# Reshaping a minibinder against a DUF6915 domain-containing protein

The target is a DUF6915 domain-containing protein.

Target sequence: MNSWNHAVSAARKWGGEPDHYIAVEEFLDSSKEIFGDVRHRSMYHHTAGVWLCQRIFGRTITVPKINGHGSVDIPVRLIAERHVIEDLGWLPSPADYIAGMPIKPWMSGSQRKELPLSHLLQGEPA

Starting binder: MPDLEPFPDARDAVLGLSIAAMGAGFFARKQTKNPELRKRALAVADEATRLAREVLKRMEEKEGQ

Here is the predicted structure of the unmutated complex.
């Protein structure tokens, strides 16, 4: 689902227009420049992305009530969680992503002869 | 503890805040034409780091009891 479709979905659920939601929705999808596929979701489609979203955009957005009288404050946390759940079916943590990663031979040091870790950990140029 | 929603517990919050600081920096880098949003994102990266340290400190205090 693209960011606009998420914004339409949010407006149908909580009121207002998609334009009220699109900045939040686009934030969550902003990692698409890293990957041309769903792997981009590992950057923000989790509990840390939701936490970050509500700090960047504030705790709430204000939209007109569905009945047309007055306004209502919609928690940005709920908007962000809904986006993730619409894409993944659940709200993972970053730990859930890490636990699901395939183990690769290069993740083991048993056959590597190699770079001293102290060199990398001290931040020296590659 | 401060507002840690949606993190389920302290251990997840430390990891999540560390990831959030990285994500905030990445987002800030993309904000070449929006200096207020860039400034906000960088402030959030600082907040995430500070909050992670605070959570770790409280976990250590509980361990020492």

All structures and outcomes here come from computational prediction, and none has been confirmed by experiment.

## Round 1: I19→T/F27→I

I19→T/F27→I, both in the binder's first helix, scores below the starting design, which remains the incumbent. Binder I19 rests against target A48 and P94, and binder F27 against the target's own F27 and I56. The variant cannot be placed reliably. Both changes remove nonpolar surface, a plausible cause, but their effects are inseparable here.

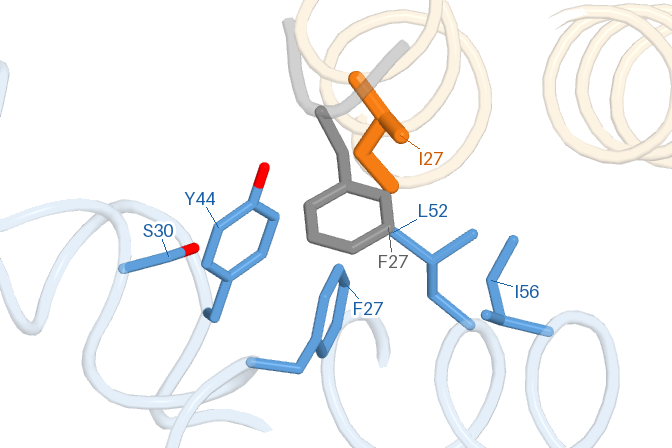
Binder F27→I, with the old side chain gray, the new one orange, and target F27, S30, Y44, L52 and I56 blue. Throughout, dashed lines are the polar contacts of just the one model drawn; the text follows the consensus of the predictions, so the two can differ.

## Round 2: E5→D/P6→D

In the binder's N-terminal loop, E5→D/P6→D comes out level with the incumbent. Position 5 loses its salt bridge to target R77 and its backbone hydrogen bond to Q54. D6 trades proline's contacts with target T47, V50 and W51 for a hydrogen bond to Q54, close to the like charge of E81. The contacts do not explain why these losses cost so little.

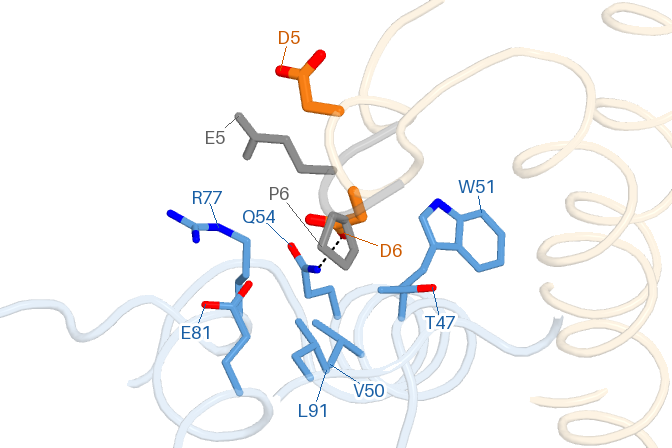
E5→D/P6→D beside target V50, W51, Q54, R77 and E81.

## Round 3: F7→A

F7→A, in the same loop, is expected to hurt. The ring lies against target T47, A48 and W51, a patch that a methyl group probably cannot cover, and the variant has no dependable binding mode.

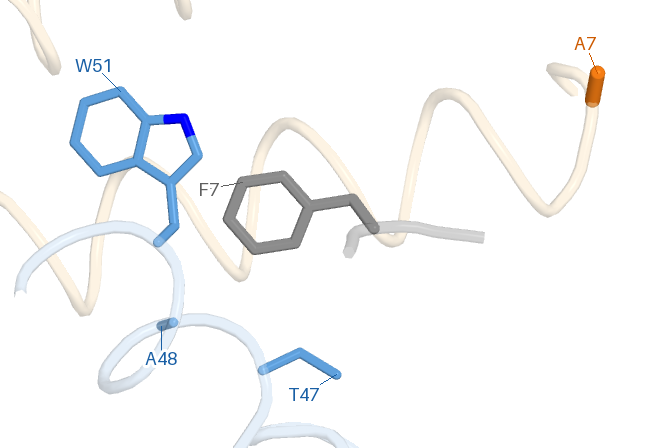
F7→A, superimposed on the incumbent's pose, with target T47, A48 and W51.

## Round 4: E5→K/D9→S

The loop changes E5→K/D9→S make no appreciable difference to the prediction. K5 keeps the backbone hydrogen bond to target Q54 and lies against R77 despite their shared charge, while position 9 has no consistent partner either way. The salt bridge to R77 seems dispensable here.

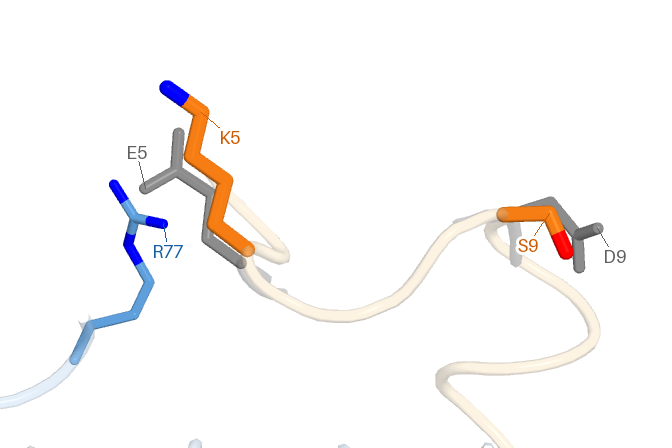
E5→K/D9→S with target R77.

## Round 5: F7→Q

With F7→Q, the design is expected to be a weaker binder, and its placement becomes uncertain. Glutamine has more reach than alanine, yet neither substitutes for phenylalanine, suggesting that target T47, A48 and W51 prefer a broad nonpolar face.

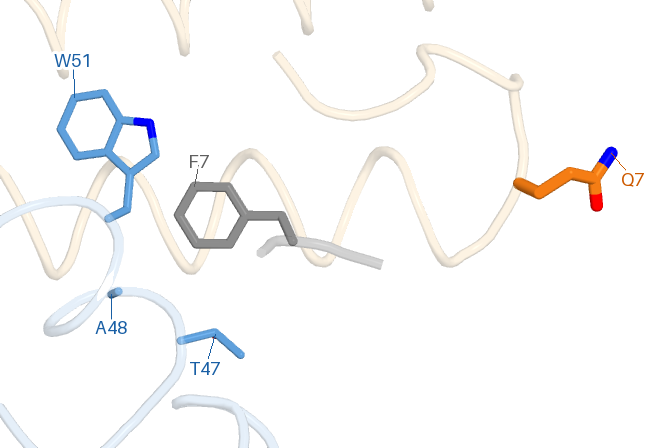
F7→Q, overlaid on the incumbent's pose, beside target T47, A48 and W51.

## Round 6: V44→Y/E47→H

V44→Y/E47→H, in the binder's second helix, comes out behind in the prediction. Binder V44 nestles among target W51, L52, R55 and I56, while binder E47 touches W51 and pairs with R55. Tyrosine may be too large and histidine may forfeit the salt bridge, but there is no trustworthy model of the variant to check.

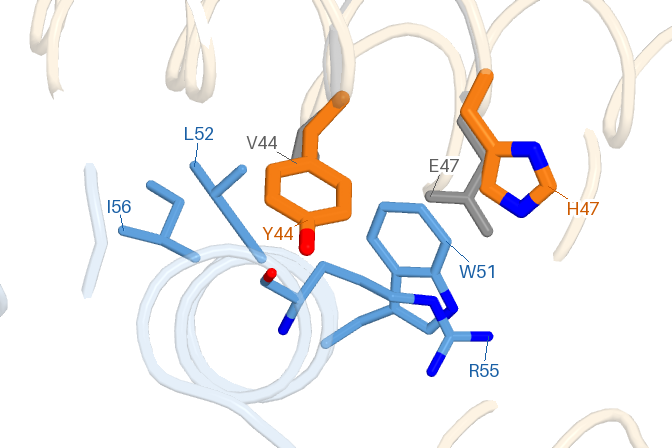
V44→Y/E47→H, placed on the incumbent's pose, among target W51, L52, R55 and I56.

## Round 7: E5→Y/P6→V

Back in the loop, E5→Y/P6→V scores below the incumbent. It removes both the acid facing target R77 and the proline against T47, V50 and W51. Round 2 tolerates losing both, so the incoming side chains may be at fault, though the complex is too uncertain to show how.

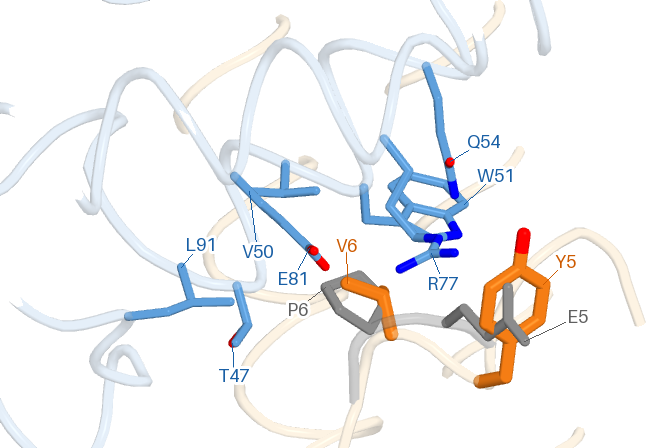
E5→Y/P6→V near target T47, V50, W51, Q54 and R77.

## Round 8: P6→F

P6→F comes out far ahead in the prediction and becomes the incumbent. The ring keeps contact with target V50 and W51, leaves T47, and reaches Q54 and R77. Binder D3 settles against W51 too, while the loop gives up backbone hydrogen bonds to target Q54 and R55 and a salt bridge to R59. Covering more surface, including the aliphatic stems of polar residues, apparently outweighs those losses.

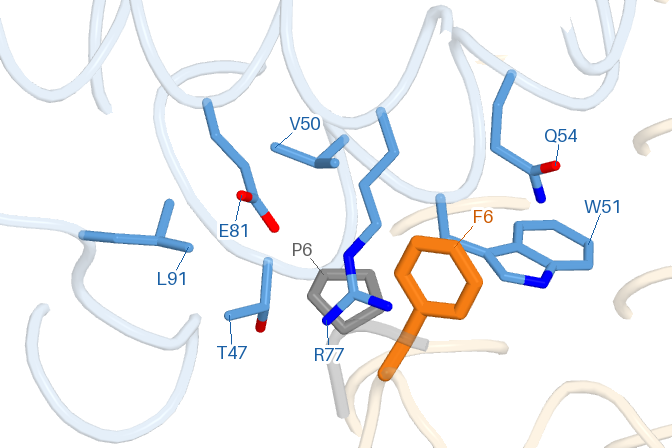
P6→F among target T47, V50, W51, Q54 and R77.

## Round 9: F27→W/Q31→I

F27→W/Q31→I, late in the first helix, is expected to help and is carried forward. Binder W27 retains target F27 and I56 and extends to F57, while I31 meets target S30 where glutamine had no lasting contact. Binder L37 and A41 also gain contacts with target F57 and I56, respectively, although some first-helix contacts lapse. A broader hydrophobic cluster is the likely benefit, but neither change can be credited alone.

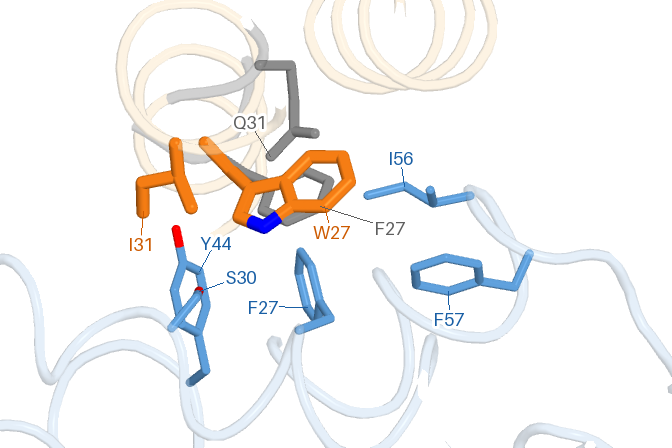
Binder F27→W/Q31→I with target F27, S30, I56 and F57.

## Round 10: L15→I/M22→F

The first-helix pair L15→I/M22→F scores about the same as the incumbent and is not kept. I15 holds on to target P94 and I98 but loses A95. F22 picks up target M43 just as binder F26 loses it, so one ring may simply be replacing another.

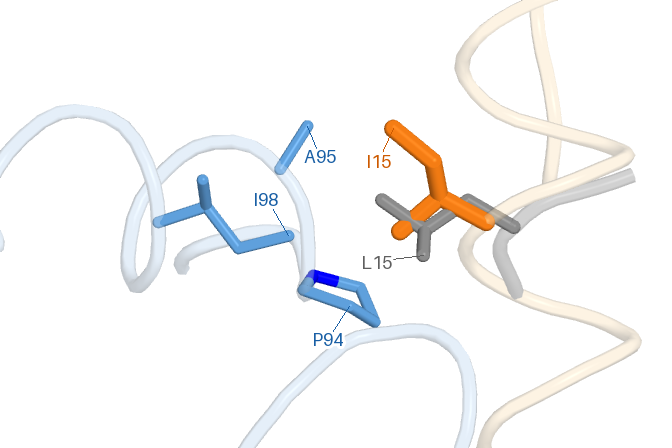
L15→I beside target P94, A95 and I98.

## Round 11: E5→D/M22→F

E5→D/M22→F leaves the prediction essentially unchanged. The shorter acid keeps the salt bridge to target R77 but no longer lies along its side chain. F22 again reaches target M43, with no evident net benefit.

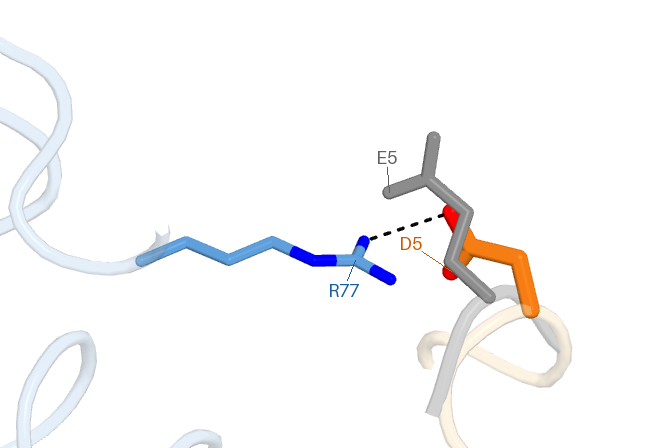
E5→D next to target R77.

## Round 12: G16→Y/V44→M

G16→Y/V44→M, one change in each helix, is expected to be a much weaker binder. Binder G16 only grazes target A48 and P94, but there may be little room for a side chain there. Methionine may likewise overfill valine's seat against target W51, R55 and I56. No convincing complex emerges, so crowding remains an inference.

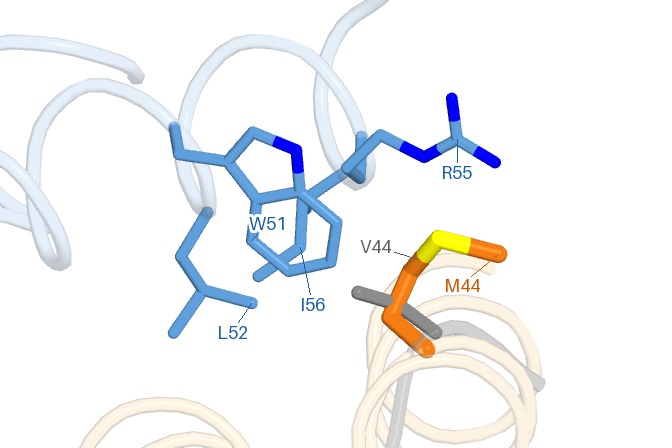
V44→M among target W51, L52, R55 and I56.

## Round 13: A20→Y/G23→M

In the middle of the first helix, A20→Y/G23→M scores far below the incumbent. Binder A20 sits against target W51 and L52, and the backbone of G23 hydrogen bonds to target Y44. The variant's position is unresolved, but small residues probably allow a close approach that added bulk at either site could block.

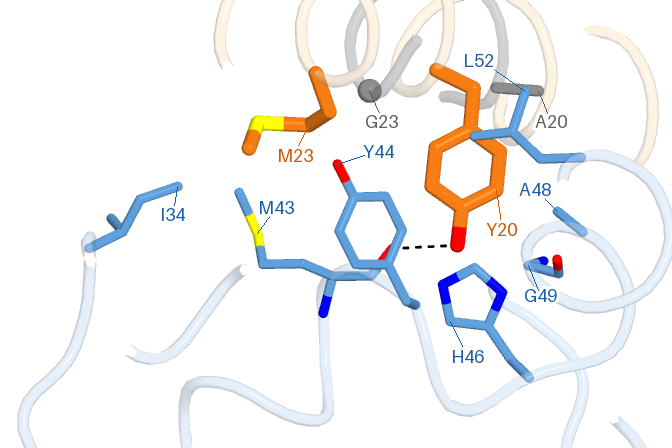
A20→Y/G23→M near target M43, Y44, A48 and L52.

## Round 14: I19→Y/E47→K

I19→Y/E47→K is expected to hurt badly. Y19 keeps contact with target P94 and adds I98. K47 loses target W51 and replaces the salt bridge to R55 with two neighbouring positive charges. Repulsion is the obvious suspect, though the tyrosine may contribute.

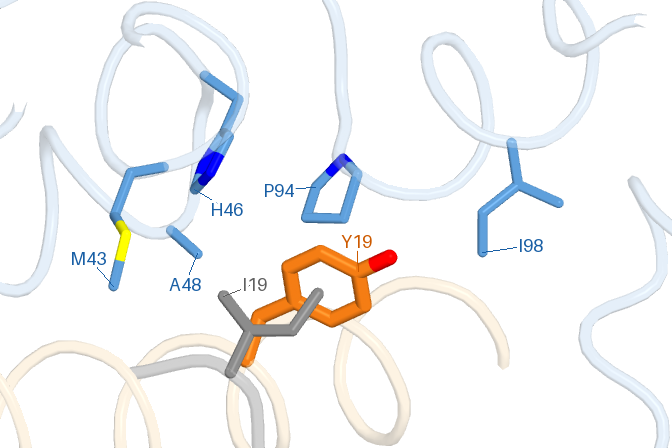
I19→Y beside target M43, A48, P94 and I98.

## Round 15: F6→P

The reversion F6→P comes out behind in the prediction. Proline returns to target T47, V50 and W51, abandoning Q54 and R77, and farther away binder L15 and W27 lose target I98 and F57, respectively. The ring's predicted advantage thus persists alongside W27 and I31.

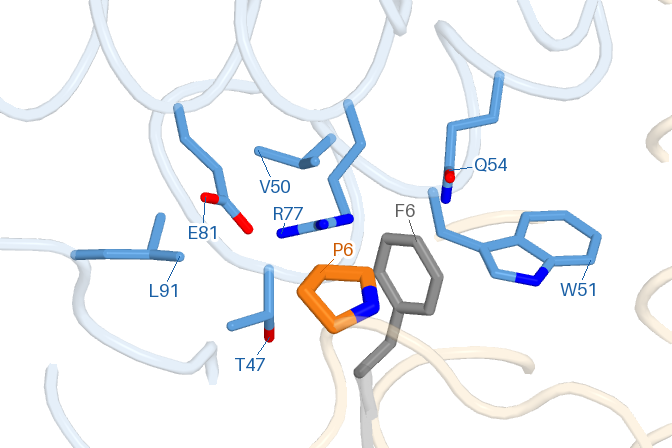
F6→P with target T47, V50, W51, Q54 and R77.

## Round 16: L15→I

On its own, L15→I scores level with the incumbent. Isoleucine only brushes target P94, A95 and I98, where leucine sits firmly, so snug packing here appears not to be critical. Leucine stays.

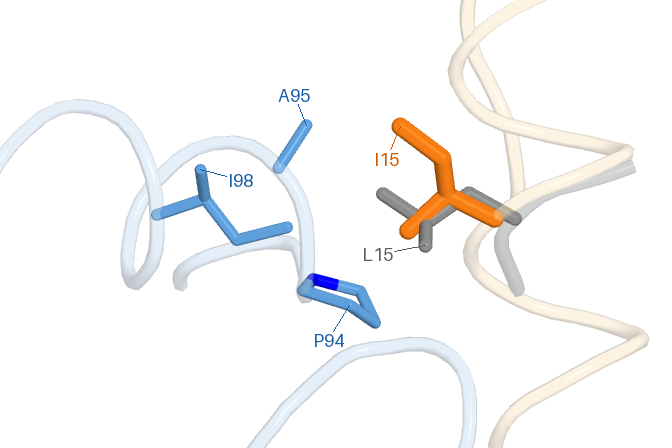
L15→I facing target P94, A95 and I98.

## Round 17: P8→K/K62→R

P8→K/K62→R is expected neither to help nor to hurt, and is dropped. In the loop, K8 forms a new salt bridge to target D96, while position 62 in the second helix remains without a regular partner. An ion pair may earn little when water solvates both charges well.

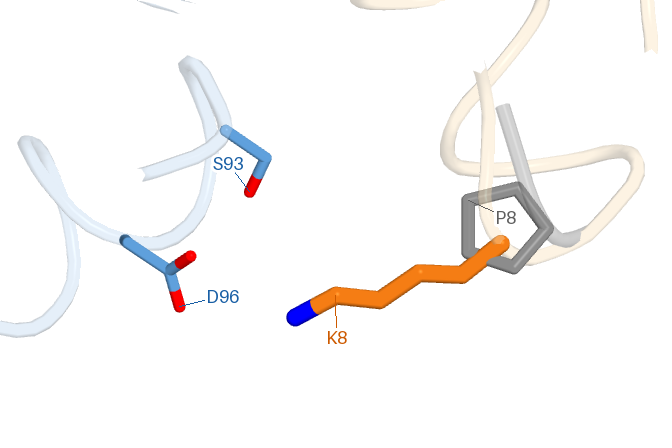
P8→K near target S93 and D96.

## Round 18: E5→D/A52→K

E5→D/A52→K scores above the incumbent and replaces it. D5 keeps the salt bridge to target R77 and adds a backbone hydrogen bond to it. Binder D3 gains a hydrogen bond to target Q54, and binder I19 regains target A48. K52, in the second helix, makes no persistent contact, yet E5→D brings no gain in its earlier pairings, so the contacts leave the source of the benefit unclear.

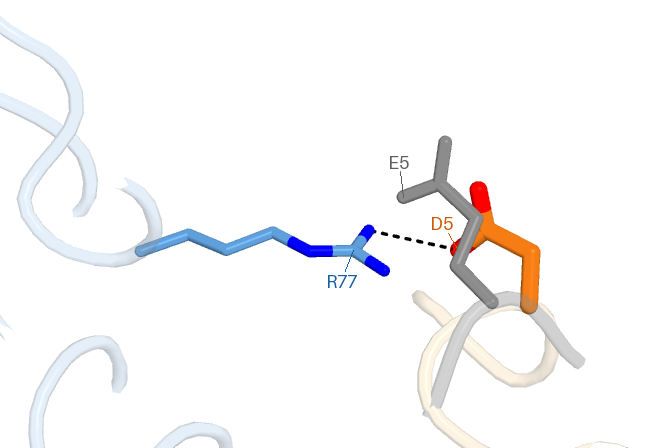
E5→D alongside target R77.

## The resulting design

The best design overall carries E5→D/P6→F/F27→W/Q31→I/A52→K. It scores far above the start, and its interface is predicted with confidence.

Final binder: MPDLDFFPDARDAVLGLSIAAMGAGFWARKITKNPELRKRALAVADEATRLKREVLKRMEEKEGQ

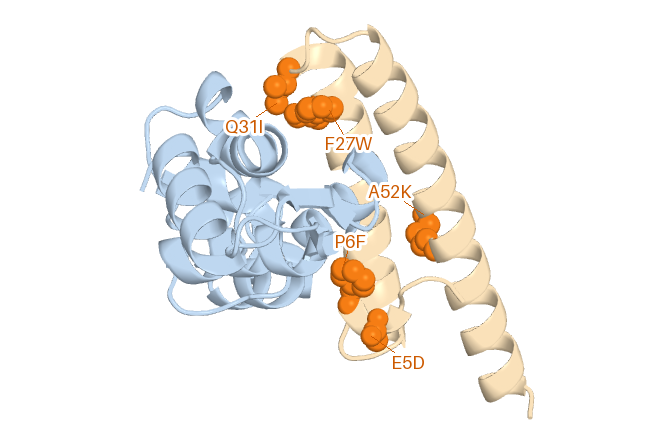
The final complex, with the target pale blue, the binder pale orange and the changed side chains as orange spheres.

## What this target wants from a binder

The predictions favor a largely hydrophobic enclosure around target W51, built from binder F6, F7, L17, A20, V44, E47, A48 and L51. Phenylalanines at binder positions 6 and 7 have the clearest support, since each is tested alone. A second patch, around target F27, S30, I56 and F57, favors the large nonpolar pair W27 and I31.

Between these anchors, the predictions favor keeping binder positions 16, 20 and 23 small, 19 and 44 branched and aliphatic, and 47 acidic opposite target R55, although all of this rests on paired changes. D5 and K52 are likewise favored only as a pair. An extra ring at binder position 22 or a salt bridge from position 8 shows no predicted gain. The changes to avoid are removing either loop ring, adding bulk where the helices approach the target closely, and pointing a positive charge from position 47 at target R55.